# A nanobody interface on a Bifidobacterium methyltransferase

The starting design is a nanobody (VHH) set against a protein-(glutamine-N5) methyltransferase, possibly a single domain of it, from an unclassified Bifidobacterium. All structures and binding effects described here are computed, not measured.

Target: MSEIVTMKLGSRKTVRHEELPDGGYREFVGWQGGMSPKEVWQAGNSWWKLEPDRAVRCDLAVTLNPGNVVVCVAKIRGLIKREDMRMGFIGEPVESKYDA

Starting design: QVQLVESGGGLVQAGDSLRLSCAASGRTSSVIALGWFRQAPGKERERVASIFWGIDLTDYADSVKGRFTISRDNAKRTLYLQMNTLKPEDTAVYYCAALDPNNKWYWGQGTQVTVSS

The predicted pose of the binder on its target:
Amino acid sequence: MSEIVTMKLGSRKTVRHEELPDGGYREFVGWQGGMSPKEVWQAGNSWWKLEPDRAVRCDLAVTLNPGNVVVCVAKIRGLIKREDMRMGFIGEPVESKYDA
Amino acid sequence: QVQLVESGGGLVQAGDSLRLSCAASGRTSSVIALGWFRQAPGKERERVASIFWGIDLTDYADSVKGRFTISRDNAKRTLYLQMNTLKPEDTAVYYCAALDPNNKWYWGQGTQVTVSS
Repeated sequence: MSEIVTMKLGSRKTVRHEELPDGGYREFVGWQGGMSPKEVWQAGNSWWKLEPDRAVRCDLAVTLNPGNVVVCVAKIRGLIKREDMRMGFIGEPVESKYDA
Repeated sequence: QVQLVESGGGLVQAGDSLRLSCAASGRTSSVIALGWFRQAPGKERERVASIFWGIDLTDYADSVKGRFTISRDNAKRTLYLQMNTLKPEDTAVYYCAALDPNNKWYWGQGTQVTVSS
């Protein structure tokens, strides 16, 4: 399987201790300039309405900001389904020139 | 609304190199990623290499890492795939593809690569 999932972030928004697929928590979702790839991944990796058949075929995630600019690419290693049927991804940003 | 035309395929011997080209036209400004896919007879199409516009990142399938290089020439609106140390297992139809922000792929018609042992 070698499909790509695209995830588009909206504007920065506060959430209240929202649990992530890996058991951590986030206080924000959405895009703000100056975010690291890890922050972008955490802001966009979870709780999407996705077709399970398609989600299991994806091995790469591409995160877009509101201007349709790619701001993160991550390798997907796992998939979590929440009881409301939304999907979250376990993975990590590809190490690249973000910090070069 | 993006048109892609591949070229450069052919018959080569194992160990040879080959460079594929993909000319892009149309509404290319909305594209967020370009890639090469391949499909061997009786197999599903697989992603071989991708390049992402905004962050200048490349990604490769494990089977081609170290042997294949994806690159682009923005002035010529052309995507390349340099394929070195070719193996019979690389035999496939190779497709150029473009991804838009709505997760829609645009495909070329494909170019055949055949690697004889």

Residues are numbered sequentially along each chain, without an antibody numbering scheme. The binder's CDR2 lays Phe52, Ile55 and Leu57 on a hydrophobic target surface that includes Leu60, Val62, Val73 and Val94. Its CDR3 meets the target's N-terminal strand at Ile4 and Thr6, while framework Arg47 forms a salt bridge with target Asp59. Each variant is made from, and compared with, the best design so far, and its edits are carried forward only where stated.

## CDR1 and the Lys75 edge

The first variant is I32L+D59E, which leaves predicted binding about the same. In CDR1, leucine rests on target Leu64 as isoleucine did. In CDR2, glutamate keeps the aspartate's contact with target Leu60 but loses its salt bridge to Lys75. New backbone hydrogen bonds from CDR2 to target Lys97 and Asp99 may compensate.

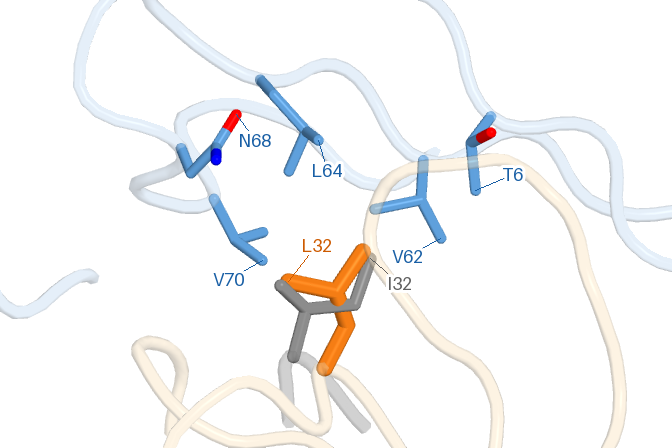
I32L near target Val62 and Leu64, with the old side chain gray, the new one orange and target residues blue. Here and below, any dashes link polar atoms that lie close in one sampled model; the text counts only contacts that most of the models share.

As for I32S, the binder is expected to bind about as well as before. Serine still touches target Leu64 and adds a hydrogen bond to Thr6, so this position seems not to need a bulky hydrophobic group.

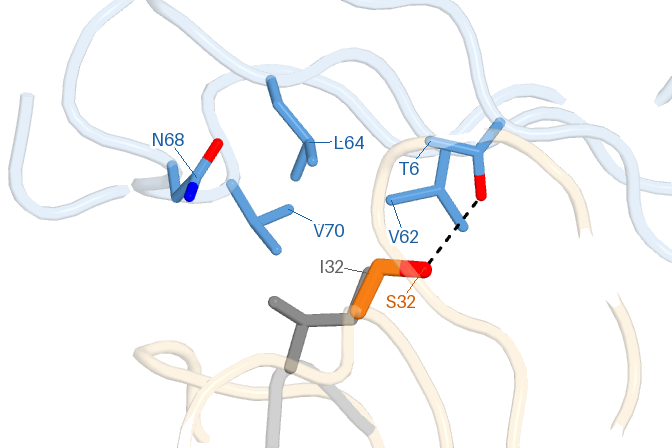
I32S with target Thr6, Val62 and Leu64.

Given D59K, the binder is predicted to bind worse. Contact with target Leu60 persists, but the salt bridge to Lys75 goes. Since the glutamate variant also lacks that bridge, the likelier cost is placing a positive charge near Lys75.

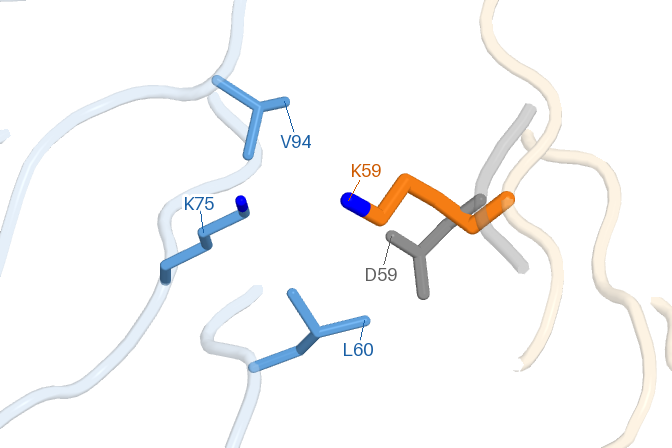
D59K with target Leu60, Lys75 and Val94.

## The N-terminal strand and the adjoining CDR2 surface

In the P101S+N103W variant, modelled recognition of the target is better, and both CDR3 edits are carried forward. Serine keeps the proline's contact with target Asn68 and adds a backbone hydrogen bond to Lys8. Where asparagine touched only Thr6, tryptophan spreads over target Val5, Thr6 and Arg54 and hydrogen-bonds to Glu3 and the Ile4 backbone. The broad ring is a plausible source of the gain, though the edits are not separated.

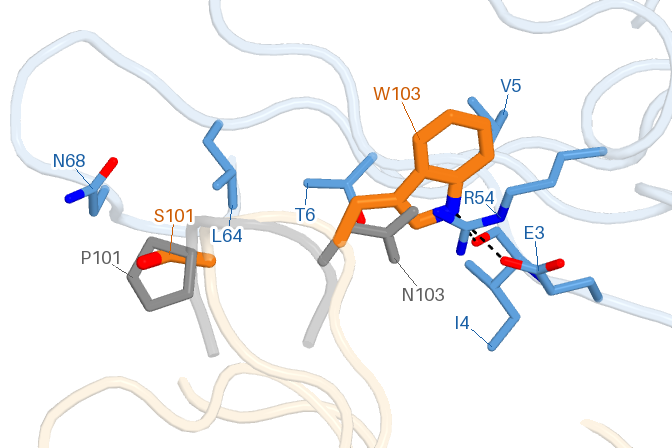
P101S+N103W with target Glu3 to Thr6, Arg54 and Asn68.

Next comes G54L, which greatly diminishes predicted binding. The CDR2 glycine only grazed target Tyr98, yet with leucine no reliable pose emerges. The loop may need glycine's flexibility or lack room for a side chain.

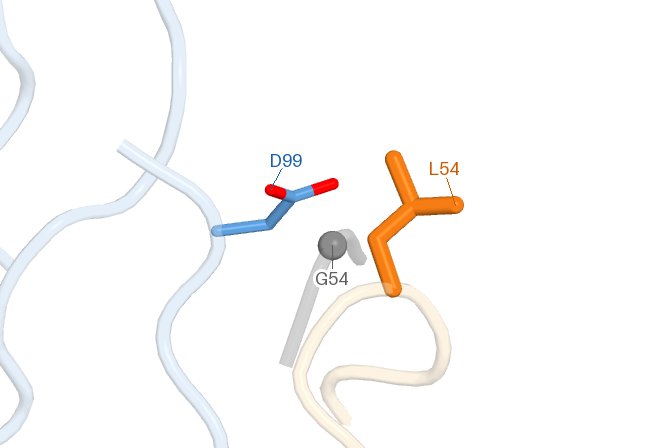
G54L with target Asp99.

As for W105E, the binder ends up far worse in modelled binding. The CDR3 tryptophan lay against target Glu3 and Ile4 and hydrogen-bonded to Glu3, whereas the glutamate variant cannot be placed with confidence. Losing the ring while bringing an acid near Glu3 probably explains this.

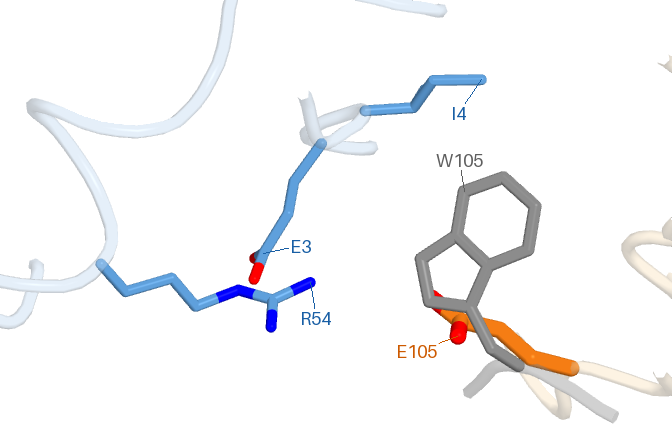
W105E with target Glu3, Ile4 and Arg54.

If given W105D, the binder is predicted to bind worse. Aspartate forms a salt bridge with target Arg54, but it gives up the ring's packing and sits near the like charge of Glu3. The bridge apparently cannot repay those costs.

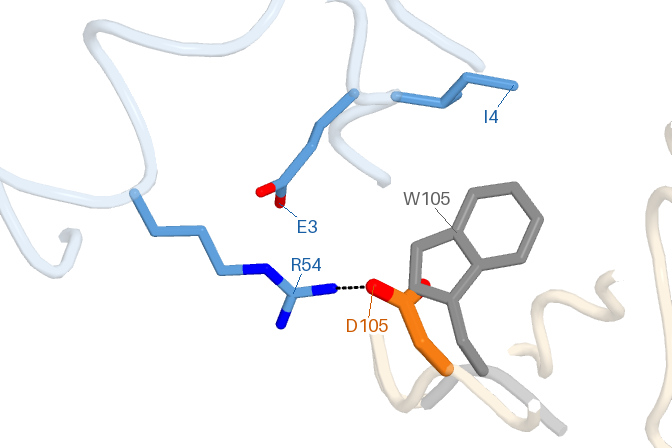
W105D with target Glu3, Ile4 and Arg54.

In the L99Y variant, computed recognition is poorer. Tyrosine retains this CDR3 leucine's contact with target Ile4 and adds hydrogen bonds to Ile4 and Thr6. However, the binder's Trp103 loses its contacts with target Glu3 and Thr6, suggesting that the two rings compete for the strand.

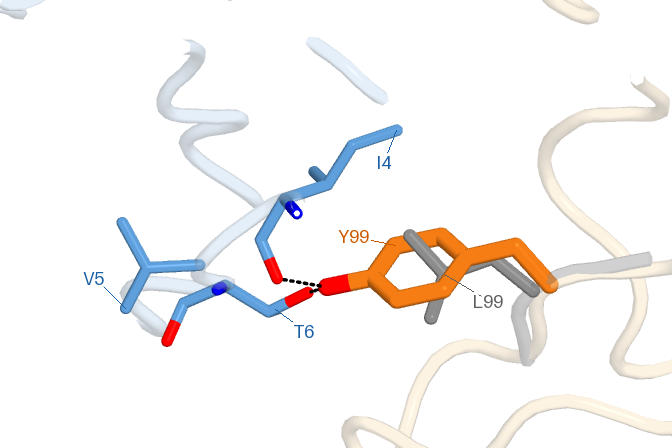
L99Y with target Ile4, Val5 and Thr6.

With S50D, predicted binding is sharply diminished. The CDR2 serine lay at the fringe of target Ile4 and Leu60, and aspartate leaves no dependable pose. A charge is probably costly to bury beside these hydrophobic residues.

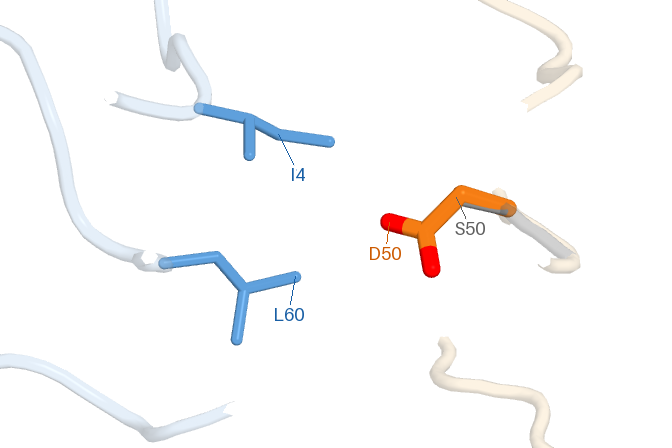
S50D laid onto the earlier design's pose, with target Ile4 and Leu60.

As for W105Y, the binder is expected to bind better, and the edit is carried forward. Tyrosine still lies against target Glu3 but trades the hydrogen bond to that residue for one to the Ile4 backbone. Binder Leu99 and Trp103 also gain contacts with target Thr6, so the smaller ring may let CDR3 settle along the strand.

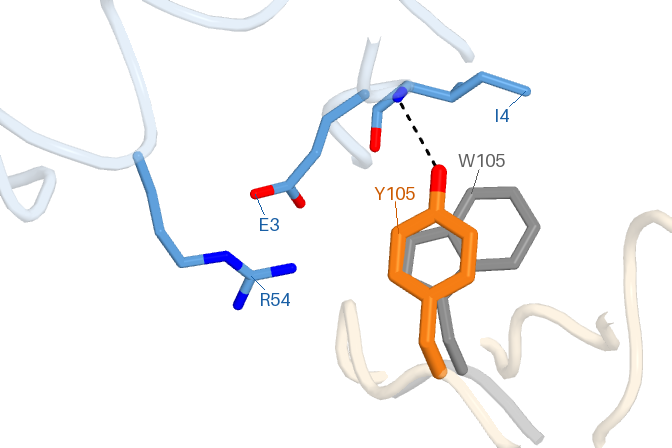
W105Y with target Glu3, Ile4 and Arg54.

## The hydrophobic face and its flanking loops

Given W53L, the binder is expected to bind worse. Either side chain only brushes target Val70, but neighbouring CDR2 residues lose backbone hydrogen bonds to target Ser96 and Asp99. Tryptophan may therefore act by supporting the loop's shape.

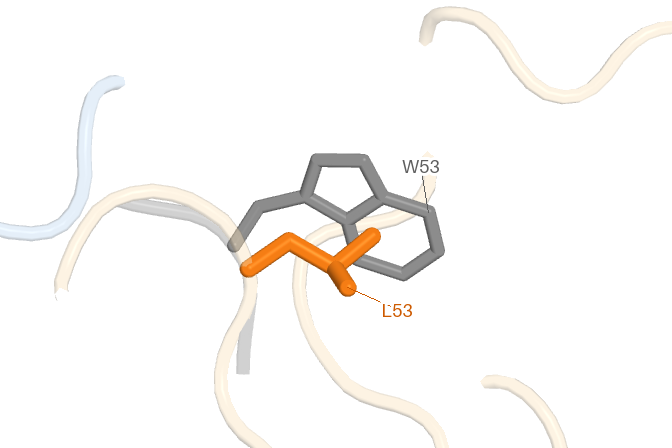
W53L, with no target residue close enough to be drawn.

In the I32V variant, modelled recognition is essentially intact. Isoleucine now touches target Val62 and Leu64, and the shorter valine reaches only Leu64, again suggesting a tolerant position.

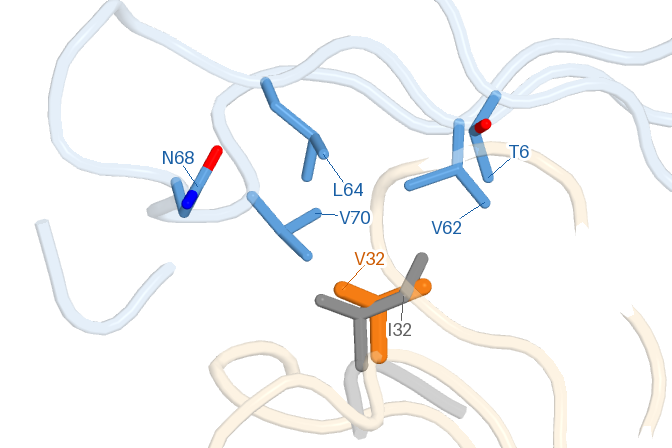
I32V with target Thr6, Val62 and Leu64.

Here F52L is examined, and predicted binding is diminished. Phenylalanine spans target Ile4, Leu60, Val62 and Val73, while leucine keeps only Val62. Binder Gly54 and Ile55 also lose contacts, so the ring appears both to cover this patch and to seat CDR2.

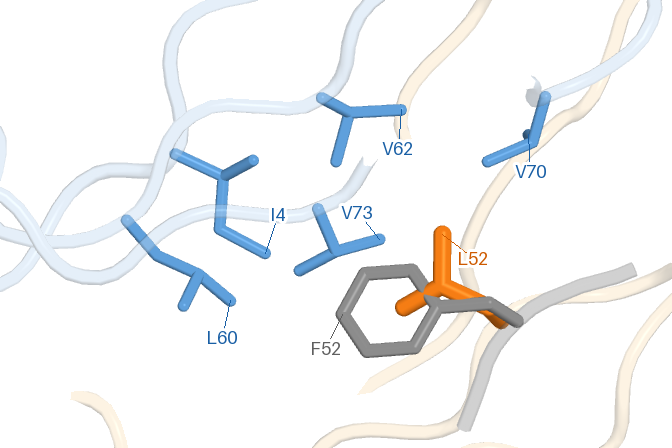
F52L with target Ile4, Leu60, Val62 and Val73.

As for S101A, expected binding stays about level. Alanine touches target Asn68 just as serine does, which implies that the hydroxyl contributes little.

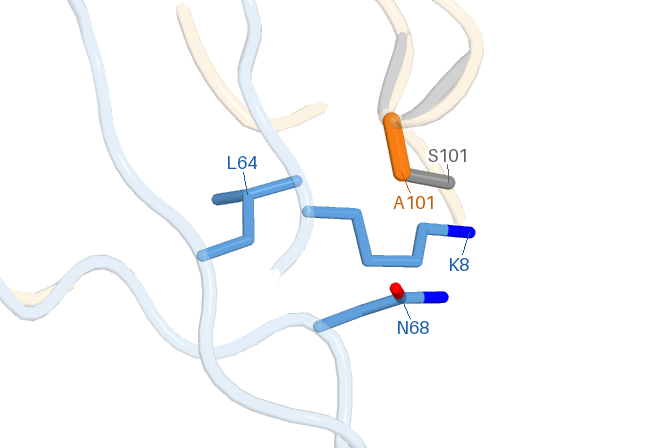
S101A with target Lys8, Leu64 and Asn68.

If given G54Y+W103F, the binder is predicted to bind far worse. Tyrosine loses the backbone hydrogen bond that glycine now makes to target Asp99 and finds no stable contact. Phenylalanine still packs around target Val5 and Arg54 but cannot donate tryptophan's hydrogen bond to the Ile4 backbone. The G54L result points to position 54, although both edits may contribute.

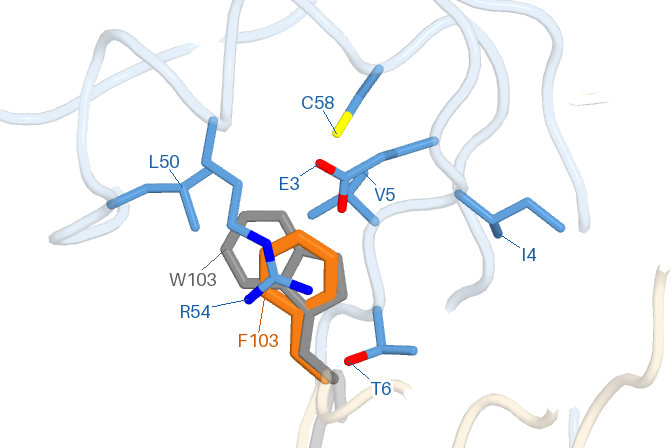
W103F with target Ile4, Val5, Leu50 and Arg54.

In the L57I+D59K variant, computed recognition is much poorer. Isoleucine keeps leucine's contacts with target Val73 and Val94, and lysine stays on Leu60 while gaining a salt bridge to target Asp99. Binder Arg47, however, loses hold of target Ser2 and Glu3. D59K was unfavourable alone, but the local contacts do not explain the larger drop.

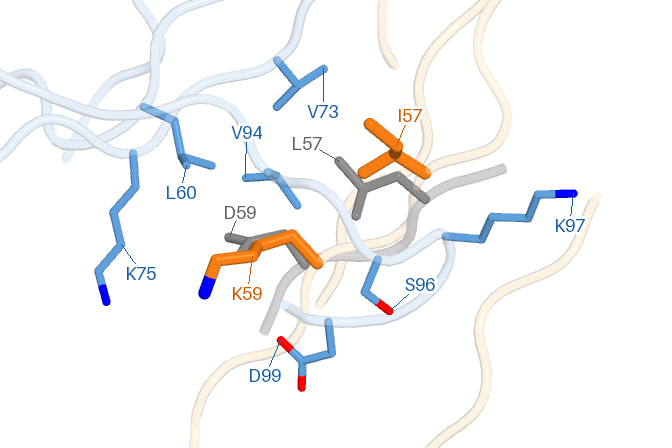
L57I+D59K with target Leu60, Val73, Lys75, Val94 and Asp99.

The edit L57W enhances predicted binding and is carried forward. Tryptophan preserves the contacts with target Val73 and Val94 and extends to Leu60, which binder Phe52 relinquishes. The larger ring probably covers this hydrophobic surface more fully.

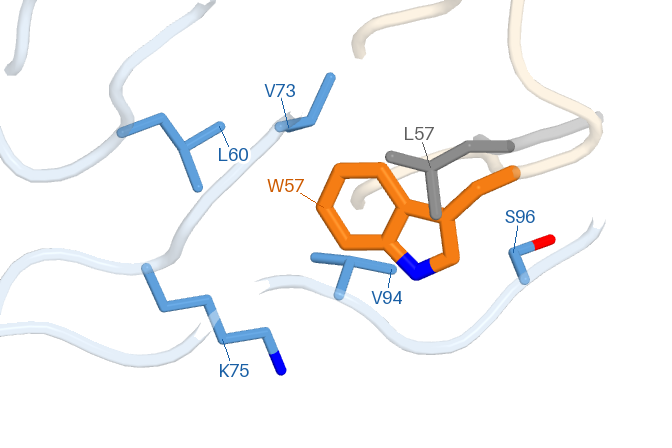
L57W with target Leu60, Val73 and Val94.

As for W53L+W103N, the binder ends up worse in modelled binding. Position 53 still only skims target Val70. Asparagine hydrogen-bonds to target Thr6 and Arg54 but lacks tryptophan's packing on Val5 and Arg54, and framework contacts with target Met1 are lost. Because W53L is unfavourable alone, the share due to W103N is uncertain.

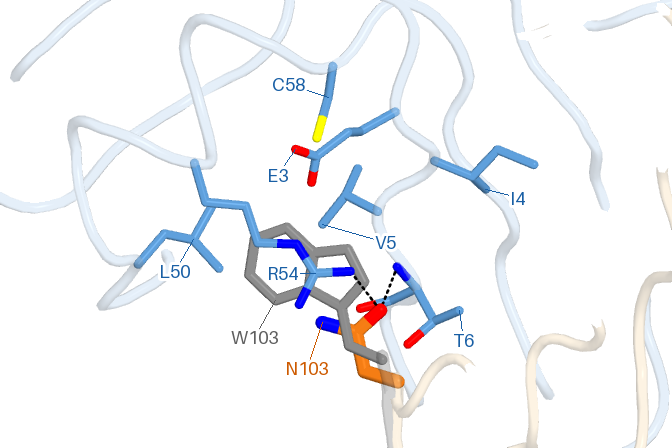
W103N with target Val5, Thr6 and Arg54.

## The interface as a whole

The best design overall carries L57W+P101S+N103W+W105Y. It is predicted to bind far better than the starting design, with a confidently modelled interface.

Final design: QVQLVESGGGLVQAGDSLRLSCAASGRTSSVIALGWFRQAPGKERERVASIFWGIDWTDYADSVKGRFTISRDNAKRTLYLQMNTLKPEDTAVYYCAALDSNWKYYWGQGTQVTVSS

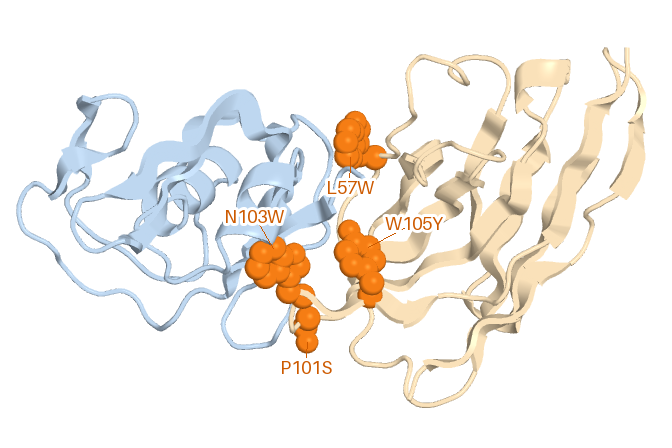
The final complex, with the target pale blue, the binder pale orange and side chains that differ from the start as orange spheres.

The predictions favor aromatic side chains on two target surfaces. The hydrophobic face of Leu60, Val62, Val73 and Val94 suits the binder's Phe52 and Trp57. The N-terminal strand suits rings that can also hydrogen-bond to its backbone: Tyr105 and probably Trp103, which is never varied alone, with leucine beside them at 99. Binder Gly54 and Trp53 are best retained, apparently to keep CDR2 against the target's Ser96 to Asp99 loop. Binder position 32 tolerates valine or serine, and 101 accepts serine or alanine.

The predictions disfavor acids at binder positions 50 and 105, lysine at 59, bulk at 54, tyrosine at 99, and leucine in place of the rings at 52 and 53. A new salt bridge or hydrogen bond is not enough to improve predicted binding when it comes at the expense of packing.